Mutating a minibinder against a bacterial CoA-binding protein

The binder covers a stretch of this bacterial CoA-binding protein where two helices and several loops present both charged and hydrophobic side chains. It is an 84-residue minibinder with two helices, two strands and connecting loops.

Target: MVDSPLPGWKNPDSAAIEAILRDTKVVAVVGLSADPDRPSFRVASFLLQQGFDIIPINPGQKEILGRTCYPDLPSVGRPIDLVDIFRKGEATPPIVSEALALGVKYIWLQEGVVSEESYALAAKAGRPIVMDRCLLKEYSRLGR

Starting binder: SALRRKIRDHEDFLDSLLRFIEFKRAALAAGITGDQPAPPPSSPDSEGDDGYIRYSEESLAFDIELYARQSRELARLRRELAAQ

Predicted complex (target, then binder):
């Protein structure tokens, strides 16, 4: 067995990511901004126009992209398939814990966002987690 | 109507995507590459978006191709609306 220096985590392979995306309809976007200059807005607006049901999570707003905005995941009050997180890595573990407690199927940390603690939480709960990937880019690869 | 809302969703996305194309062109012209933290928020509504912007020729080319594809889809949707 060849062992190379790897991080303490590994993303699902392409087939598994495709399966996650095909099984996803309701996406809660944590850290979604109403500012079109922000990465969260670009990704959320893409997903919305592709037909996803987008739930903005931002304590400072009541509505983003024409959707009711909630201050946190527990306040949403309905099932969420995937939580897409635009927070720095060290801020993600408590958000991931909340998502797992709510029974969310999939955890997604966007480009540049990595947290080994969040990875371990998802692994312990038996839930897939994707890190350092753009949901928009991965979905676009499906020919969408 | 549902079609009008779909058109607005496409318009919102294309407006944002065009801004990112412009950011990437300016950054690459200035020699900035790689994953960079998004600029500090200038307003409270931007707080909490810790997203990164990936600056590379490949990333720019991806956005340009996506813009062209989604612009064609928007044109198709607008023709569909006009036919109603």
């Amino acid at each position: 067995m060849v062992d190379s220096p790897l991080p303490g985590w590994k993303n699902p392979d392409s087939a598994a990511i495709e399966a996650i995306l095909r099984d996803t309809k309701v996406v809660a976007v944590v850290g979604l901004s109403a500012d079109p200059d922000r990465p969260s807005f670009r990704v959320a607006s893409f997903l919305l126009q592709q037909g996803f049901d987008i739930i903005p999570i931002n304590p400072g707003q009541k509505e983003i992209l024409g959707r009711t905005c909630y201050p946190d995941l527990p306040s949403v009050g309905r099932p969420i398939d995937l939580v897409d997180i635009f927070r720095k890595g060290e801020a993600t573990p408590p958000i991931v814990s909340e998502a797992l407690a709510l029974g969310v199927k999939y955890i997604w940390l966007q480009e540049g966002v990595v947290s080994e603690e969040s990875y371990a939480l998802a692994a312990k709960a038996g839930r897939p987690i994707v890190m350092d990937r753009c949901l928009l880019k991965e979905y676009s690869r499906l020919g969408r | 109507s549902a079609l009008r809302r779909k058109i607005r969703d496409h318009e919102d996305f294309l407006d944002s995507l065009l801004r990112f194309i412009e950011f990437k062109r300016a950054a690459l012209a200035a020699g900035i590459t790689g994953d960079q933290p998004a600029p500090p928020p200038s307003s409270p509504d931007s707080e909490g978006d810790d997203g990164y912007i990936r600056y590379s020729e490949e990333s720019l080319a991806f956005d340009i191709e996506l813009y062209a594809r989604q612009s064609r889809e928007l044109a198709r949707l607008r023709r569909e609306l006009a036919a109603q």

All structures and outcomes here are computed predictions, plausible but untested by experiment. Each step mutates the running best, initially the starting binder, and is compared with it.

1. Would p.Asp49Met, p.Asp63Asn and p.Leu66Gln help or hurt the interaction? Prediction: hurt, badly. Originally, loop residue Asp49 hydrogen-bonds to target Arg38 and Ser40, while in helix 2 Asp63 pairs with target Arg42 and Leu66 rests against target Leu136. The variant cannot be placed reliably, leaving the cause uncertain.

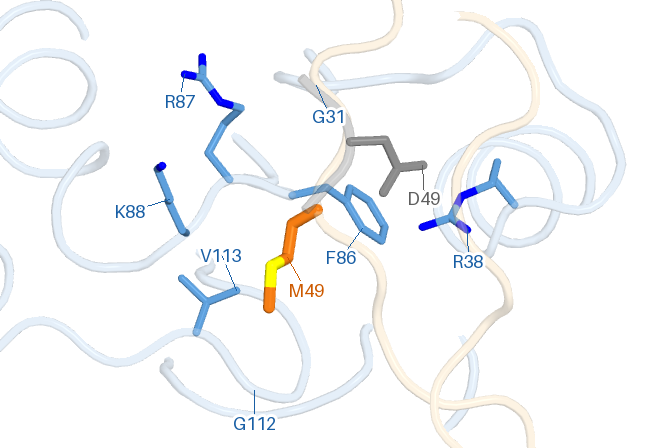
p.Asp49Met, with the old side chain gray, the new one orange and target residues, including Arg38 and Phe86, blue. Only one of the repeated predictions is pictured each time, with dashes for its possible hydrogen bonds; only those that persist from model to model count as bonds in the text.

2. How is binding affected by p.Phe20Arg, p.Ser46Pro and p.Asp50Glu? Prediction: it isn't, really. Arg20 in helix 1 gives up the ring's contacts with target Asp37, Arg38 and Pro39 and sits against the like-charged Arg42. Pro46 remains peripheral, and Glu50 loses the salt bridge to target Arg87. New hydrogen bonds elsewhere may compensate.

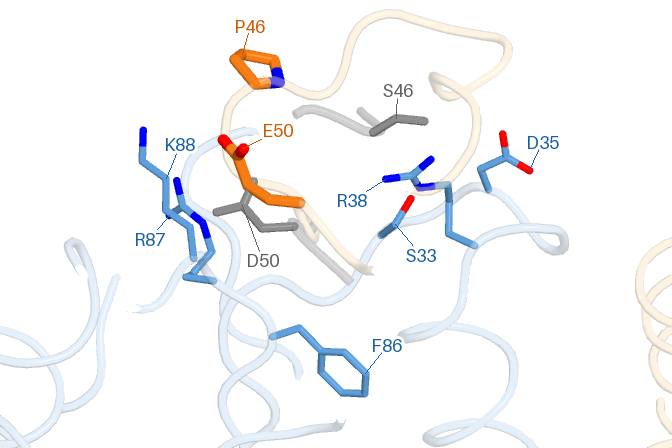
p.Asp50Glu and p.Ser46Pro with target Arg38, Arg87 and Lys88.

3. Suppose p.Arg54Glu and p.Arg69Phe are present. Is this a poorer binder? Prediction: no, about as good. Position 54, in strand 2, trades salt bridges with target Glu111 and Asp132 for one with Lys137, perhaps offsetting repulsion from Glu111. Phe69 loses a hydrogen bond to target Arg144's backbone.

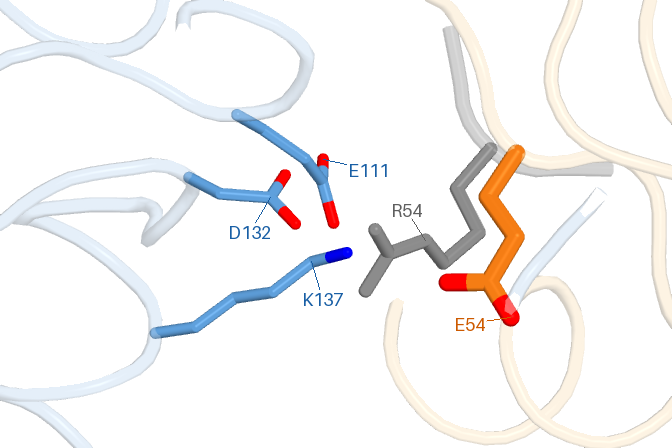
p.Arg54Glu with target Glu111, Asp132 and Lys137.

4. Weaker or stronger: the binder with p.His10Ser, p.Phe23Asn and p.Tyr52Ile? Prediction: neither. In helix 1, Ser10 loses the hydrogen bond to target Gln49, and Asn23 leaves target Asp37. In strand 2, Ile52 still meets target Gly112. The lost contacts seem dispensable.

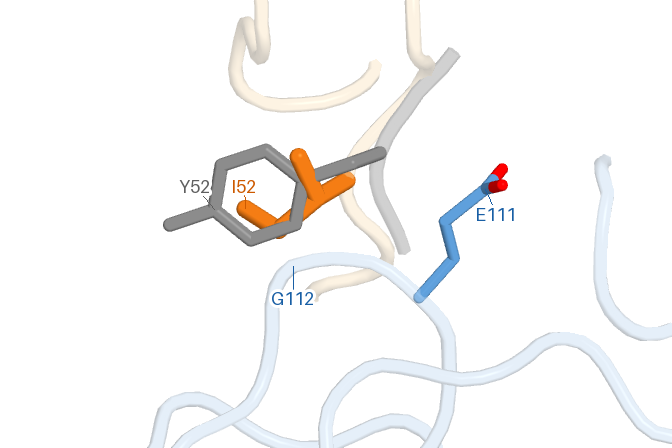
p.Tyr52Ile with target Glu111 and Gly112.

5. With p.Asp9Glu, p.Ala38Arg and p.Gln70Asn, does the binder hold on as well? Prediction: no, less well. Glu9 slips off target Leu48, and the shorter Asn70 loses the hydrogen bond to target Gln49. The binder's new Arg38 touches target Pro39, as alanine does. Looser packing along helix 1 may contribute.

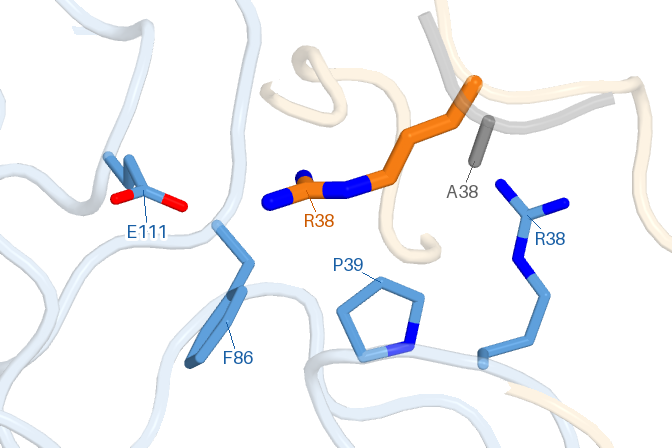
p.Ala38Arg with target Arg38 and Pro39.

6. True or false: p.Arg69Tyr and p.Gln70Met boost affinity. Prediction: true, affinity rises. These helix 2 positions lose their hydrogen bonds to target Arg144 and Gln49, but Met70 settles against target Phe46, as does the binder's Leu66. Covering that aromatic ring plausibly pays for the loss. This becomes the running best.

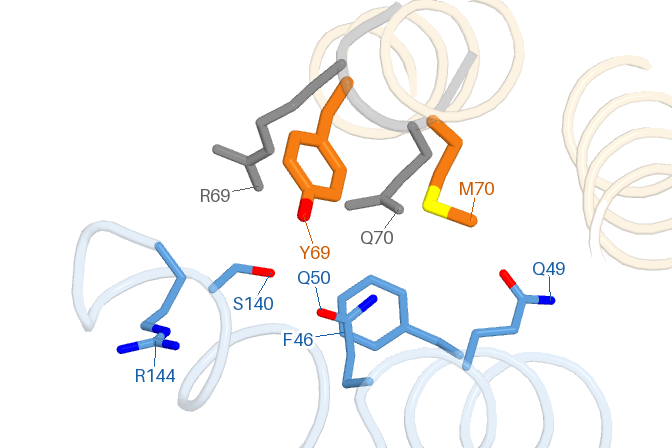
p.Gln70Met and p.Arg69Tyr with target Phe46, Gln49 and Arg144.

7. Would p.Leu17Arg, p.Pro41Tyr and p.Asp49Trp help or hurt? Prediction: hurt, severely. Beforehand, Leu17 and Pro41 only graze target Arg42 and Arg38, whereas Asp49 forms a salt bridge with Arg38 and a hydrogen bond with Ser40. No dependable binding position emerges. As in step 1, losing Asp49 is a suspect, though never tested alone.

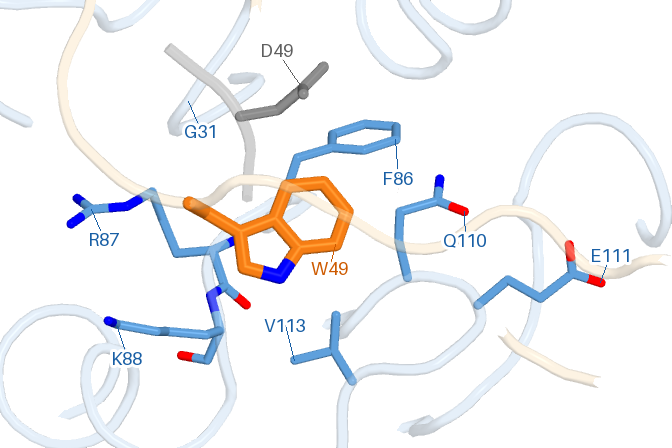
p.Asp49Trp, overlaid on the earlier design's pose, with target Gly31, Phe86 and Arg87.

8. How is binding affected by p.Gln36Met, p.Arg54Leu and p.Ser59Asp? Prediction: very negatively. Position 36 stays off the target. Leu54 loses the salt bridges to target Glu111 and Asp132, while Asp59 pairs with target Lys137 but approaches Glu111. Step 3 tolerates a similar exchange, so these contacts leave the drop unexplained.

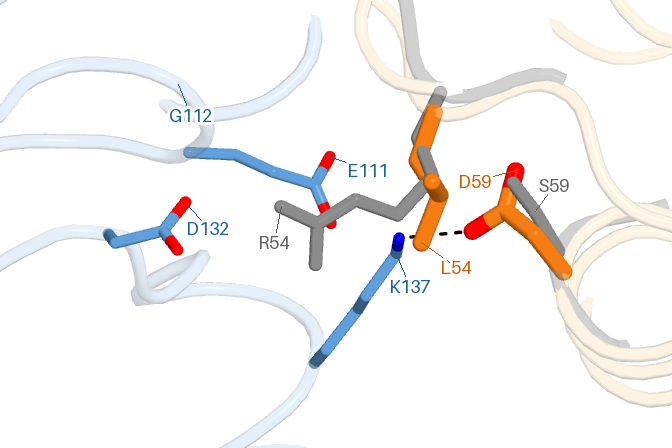
p.Arg54Leu and p.Ser59Asp with target Glu111, Asp132 and Lys137.

9. Suppose p.His10Asn, p.Asp12Leu and p.Tyr69Arg are present. Is this a poorer binder? Prediction: no, a better one. Asn10 sits closer to target Gln49, and Leu12 reaches target Phe41 where aspartate has no steady partner. Position 69 stays marginal. The added hydrophobic contact may help, even though Met70 leaves target Phe46. These mutations carry forward.

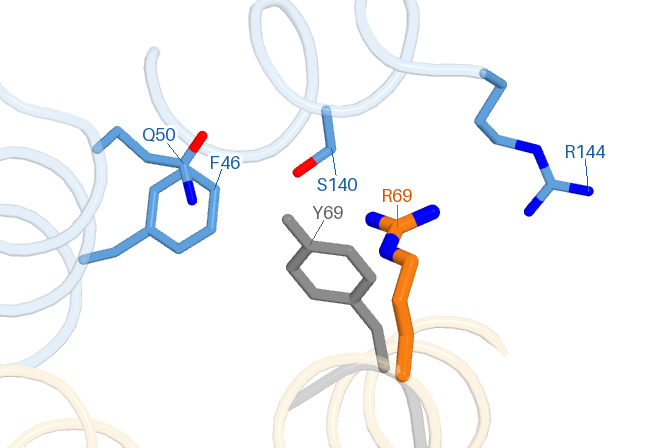
p.Tyr69Arg with target Phe46, Ser140 and Arg144.

10. Weaker or stronger: the binder with p.Asp50Glu, p.Glu73Asp and p.Leu77Phe? Prediction: weaker. Glu50 keeps the salt bridge to target Arg87 but loses the hydrogen bond to Lys88's backbone. Positions 73 and 77 at most brush the target. Step 2 tolerates Glu50, so the cause is unclear, though helix 1 also loses packing.

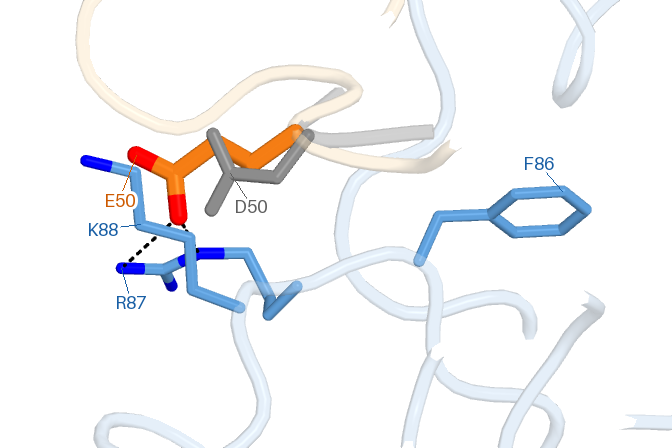
p.Asp50Glu with target Phe86, Arg87 and Lys88.

11. With p.Leu17Asn, p.Asp35Val and p.Ser46Ala, does the binder hold on as well? Prediction: yes, even better. Asn17 hydrogen-bonds to target Arg42, which leucine only skims. Val35 removes a negative charge near target Asp132, and Ala46 nestles against target Asp35 and Arg38. Any of these may contribute to the new running best.

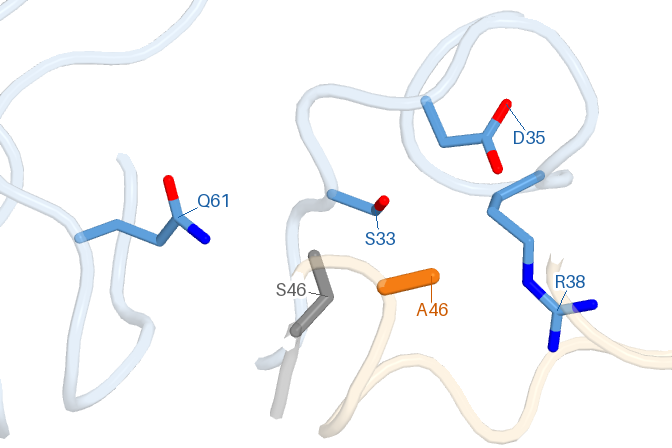
p.Ser46Ala with target Ser33, Asp35 and Arg38.

12. True or false: p.Lys24Ser and p.Gly48Lys boost affinity. Prediction: false, it stays level. Ser24 removes a positive charge near target Arg42 but finds no partner. Loop residue Lys48, like glycine, only skirts target Gly31, Phe86 and Arg87.

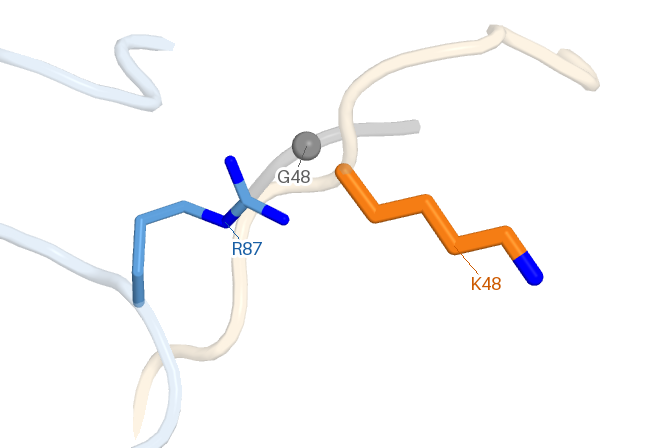
p.Gly48Lys with target Arg87.

13. Would p.Phe13Ile, p.Phe23Lys and p.Ser42Leu help or hurt? Prediction: hurt. The smaller Ile13 still touches target Phe46 but no longer reaches Leu136. Loop residue Leu42 loses serine's hydrogen bonds to target Asp35. These losses apparently outweigh Lys23's new salt bridge to target Asp37.

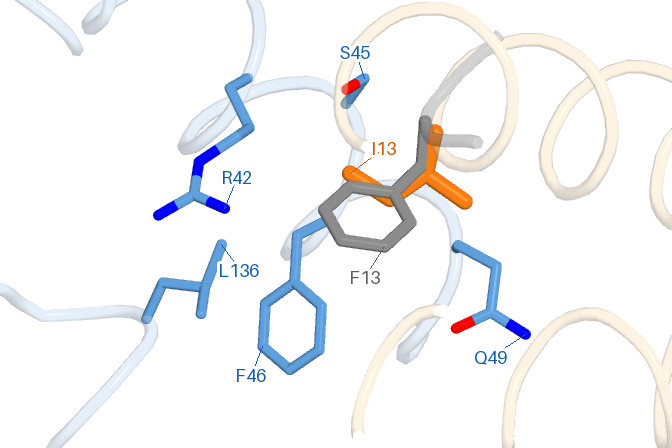
p.Phe13Ile with target Arg42, Phe46 and Leu136.

14. How is binding affected by p.Asp9Tyr, p.Ser16Ala and p.Ile53Phe? Prediction: hardly at all. Tyr9 extends to target Leu65, and Phe53 leans on target Pro39. Ala16 keeps its packing but loses the hydrogen bond to target Pro36. Gains and losses may cancel.

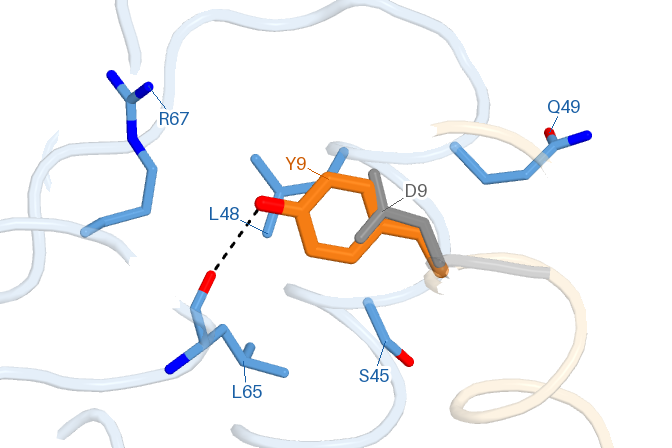
p.Asp9Tyr with target Leu48, Gln49 and Leu65.

15. Suppose p.Phe23Lys and p.Tyr52Phe are present. Is this a poorer binder? Prediction: no, much the same. Lys23 again pairs with target Asp37, and Phe52 keeps tyrosine's contacts with target Glu111, Gly112 and Val113. This suggests that step 13's decline comes from its other mutations.

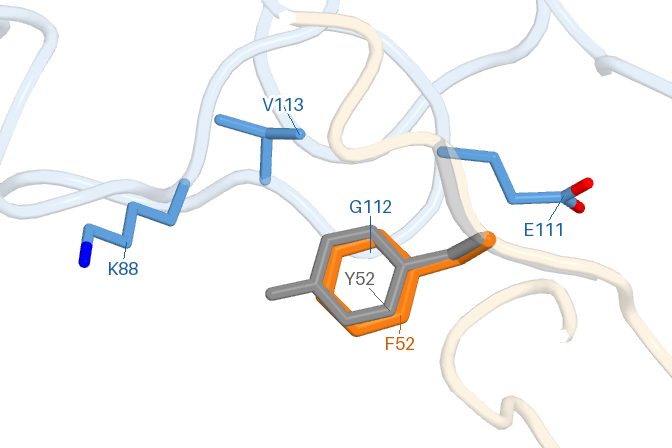
p.Tyr52Phe with target Glu111, Gly112 and Val113.

16. Weaker or stronger: the binder with p.Tyr52Ile, p.Phe62Glu and p.Asp63Trp? Prediction: far weaker. Ile52 retains only target Gly112. Glu62 trades packing on target Leu136 for a salt bridge with Lys137, and bulky Trp63 adds packing but loses the bridge to target Arg42. Since step 4 tolerates Ile52, the helix 2 mutations are likelier causes.

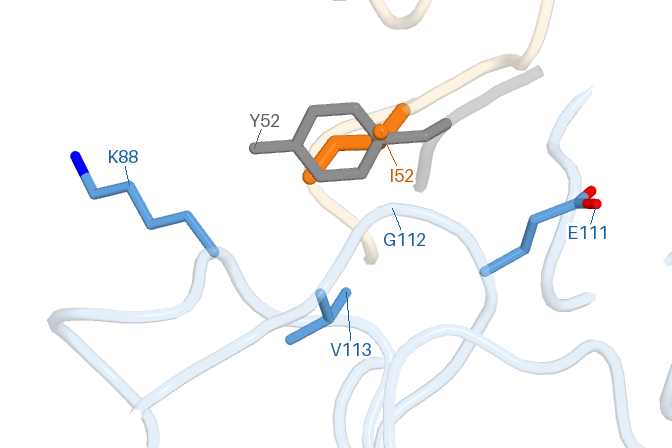
p.Tyr52Ile with target Glu111, Gly112 and Val113.

The overall best comes from step 11 and is predicted to bind far better than the start. It carries p.His10Asn, p.Asp12Leu, p.Leu17Asn, p.Asp35Val, p.Ser46Ala and p.Gln70Met.

Final binder: SALRRKIRDNELFLDSNLRFIEFKRAALAAGITGVQPAPPPSSPDAEGDDGYIRYSEESLAFDIELYARMSRELARLRRELAAQ

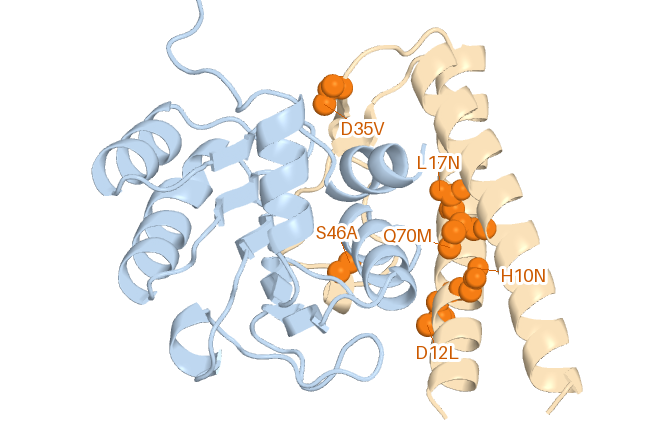
The final complex, with the target pale blue, the binder pale orange and side chains that differ from the start as orange spheres.

What does this target want? The predictions favor hydrophobic cover for its Phe41, Phe46 and Leu136, supplied by binder Leu12, Phe13, Phe62, Leu66 and Met70. They favor acidic or small polar partners for its charged and polar residues: binder Asp49 at target Arg38 and Ser40, binder Asp63 and Asn17 at target Arg42, and binder Ser42 at target Asp35. Binder positions 23, 52 and 69 accept varied side chains.

The predictions argue against large hydrophobic replacements for binder Asp49 or Asp63, a smaller side chain at 13, and polar residues at 62 or 66. A new salt bridge need not improve a design. Because every step combines mutations, each of these preferences remains an inference.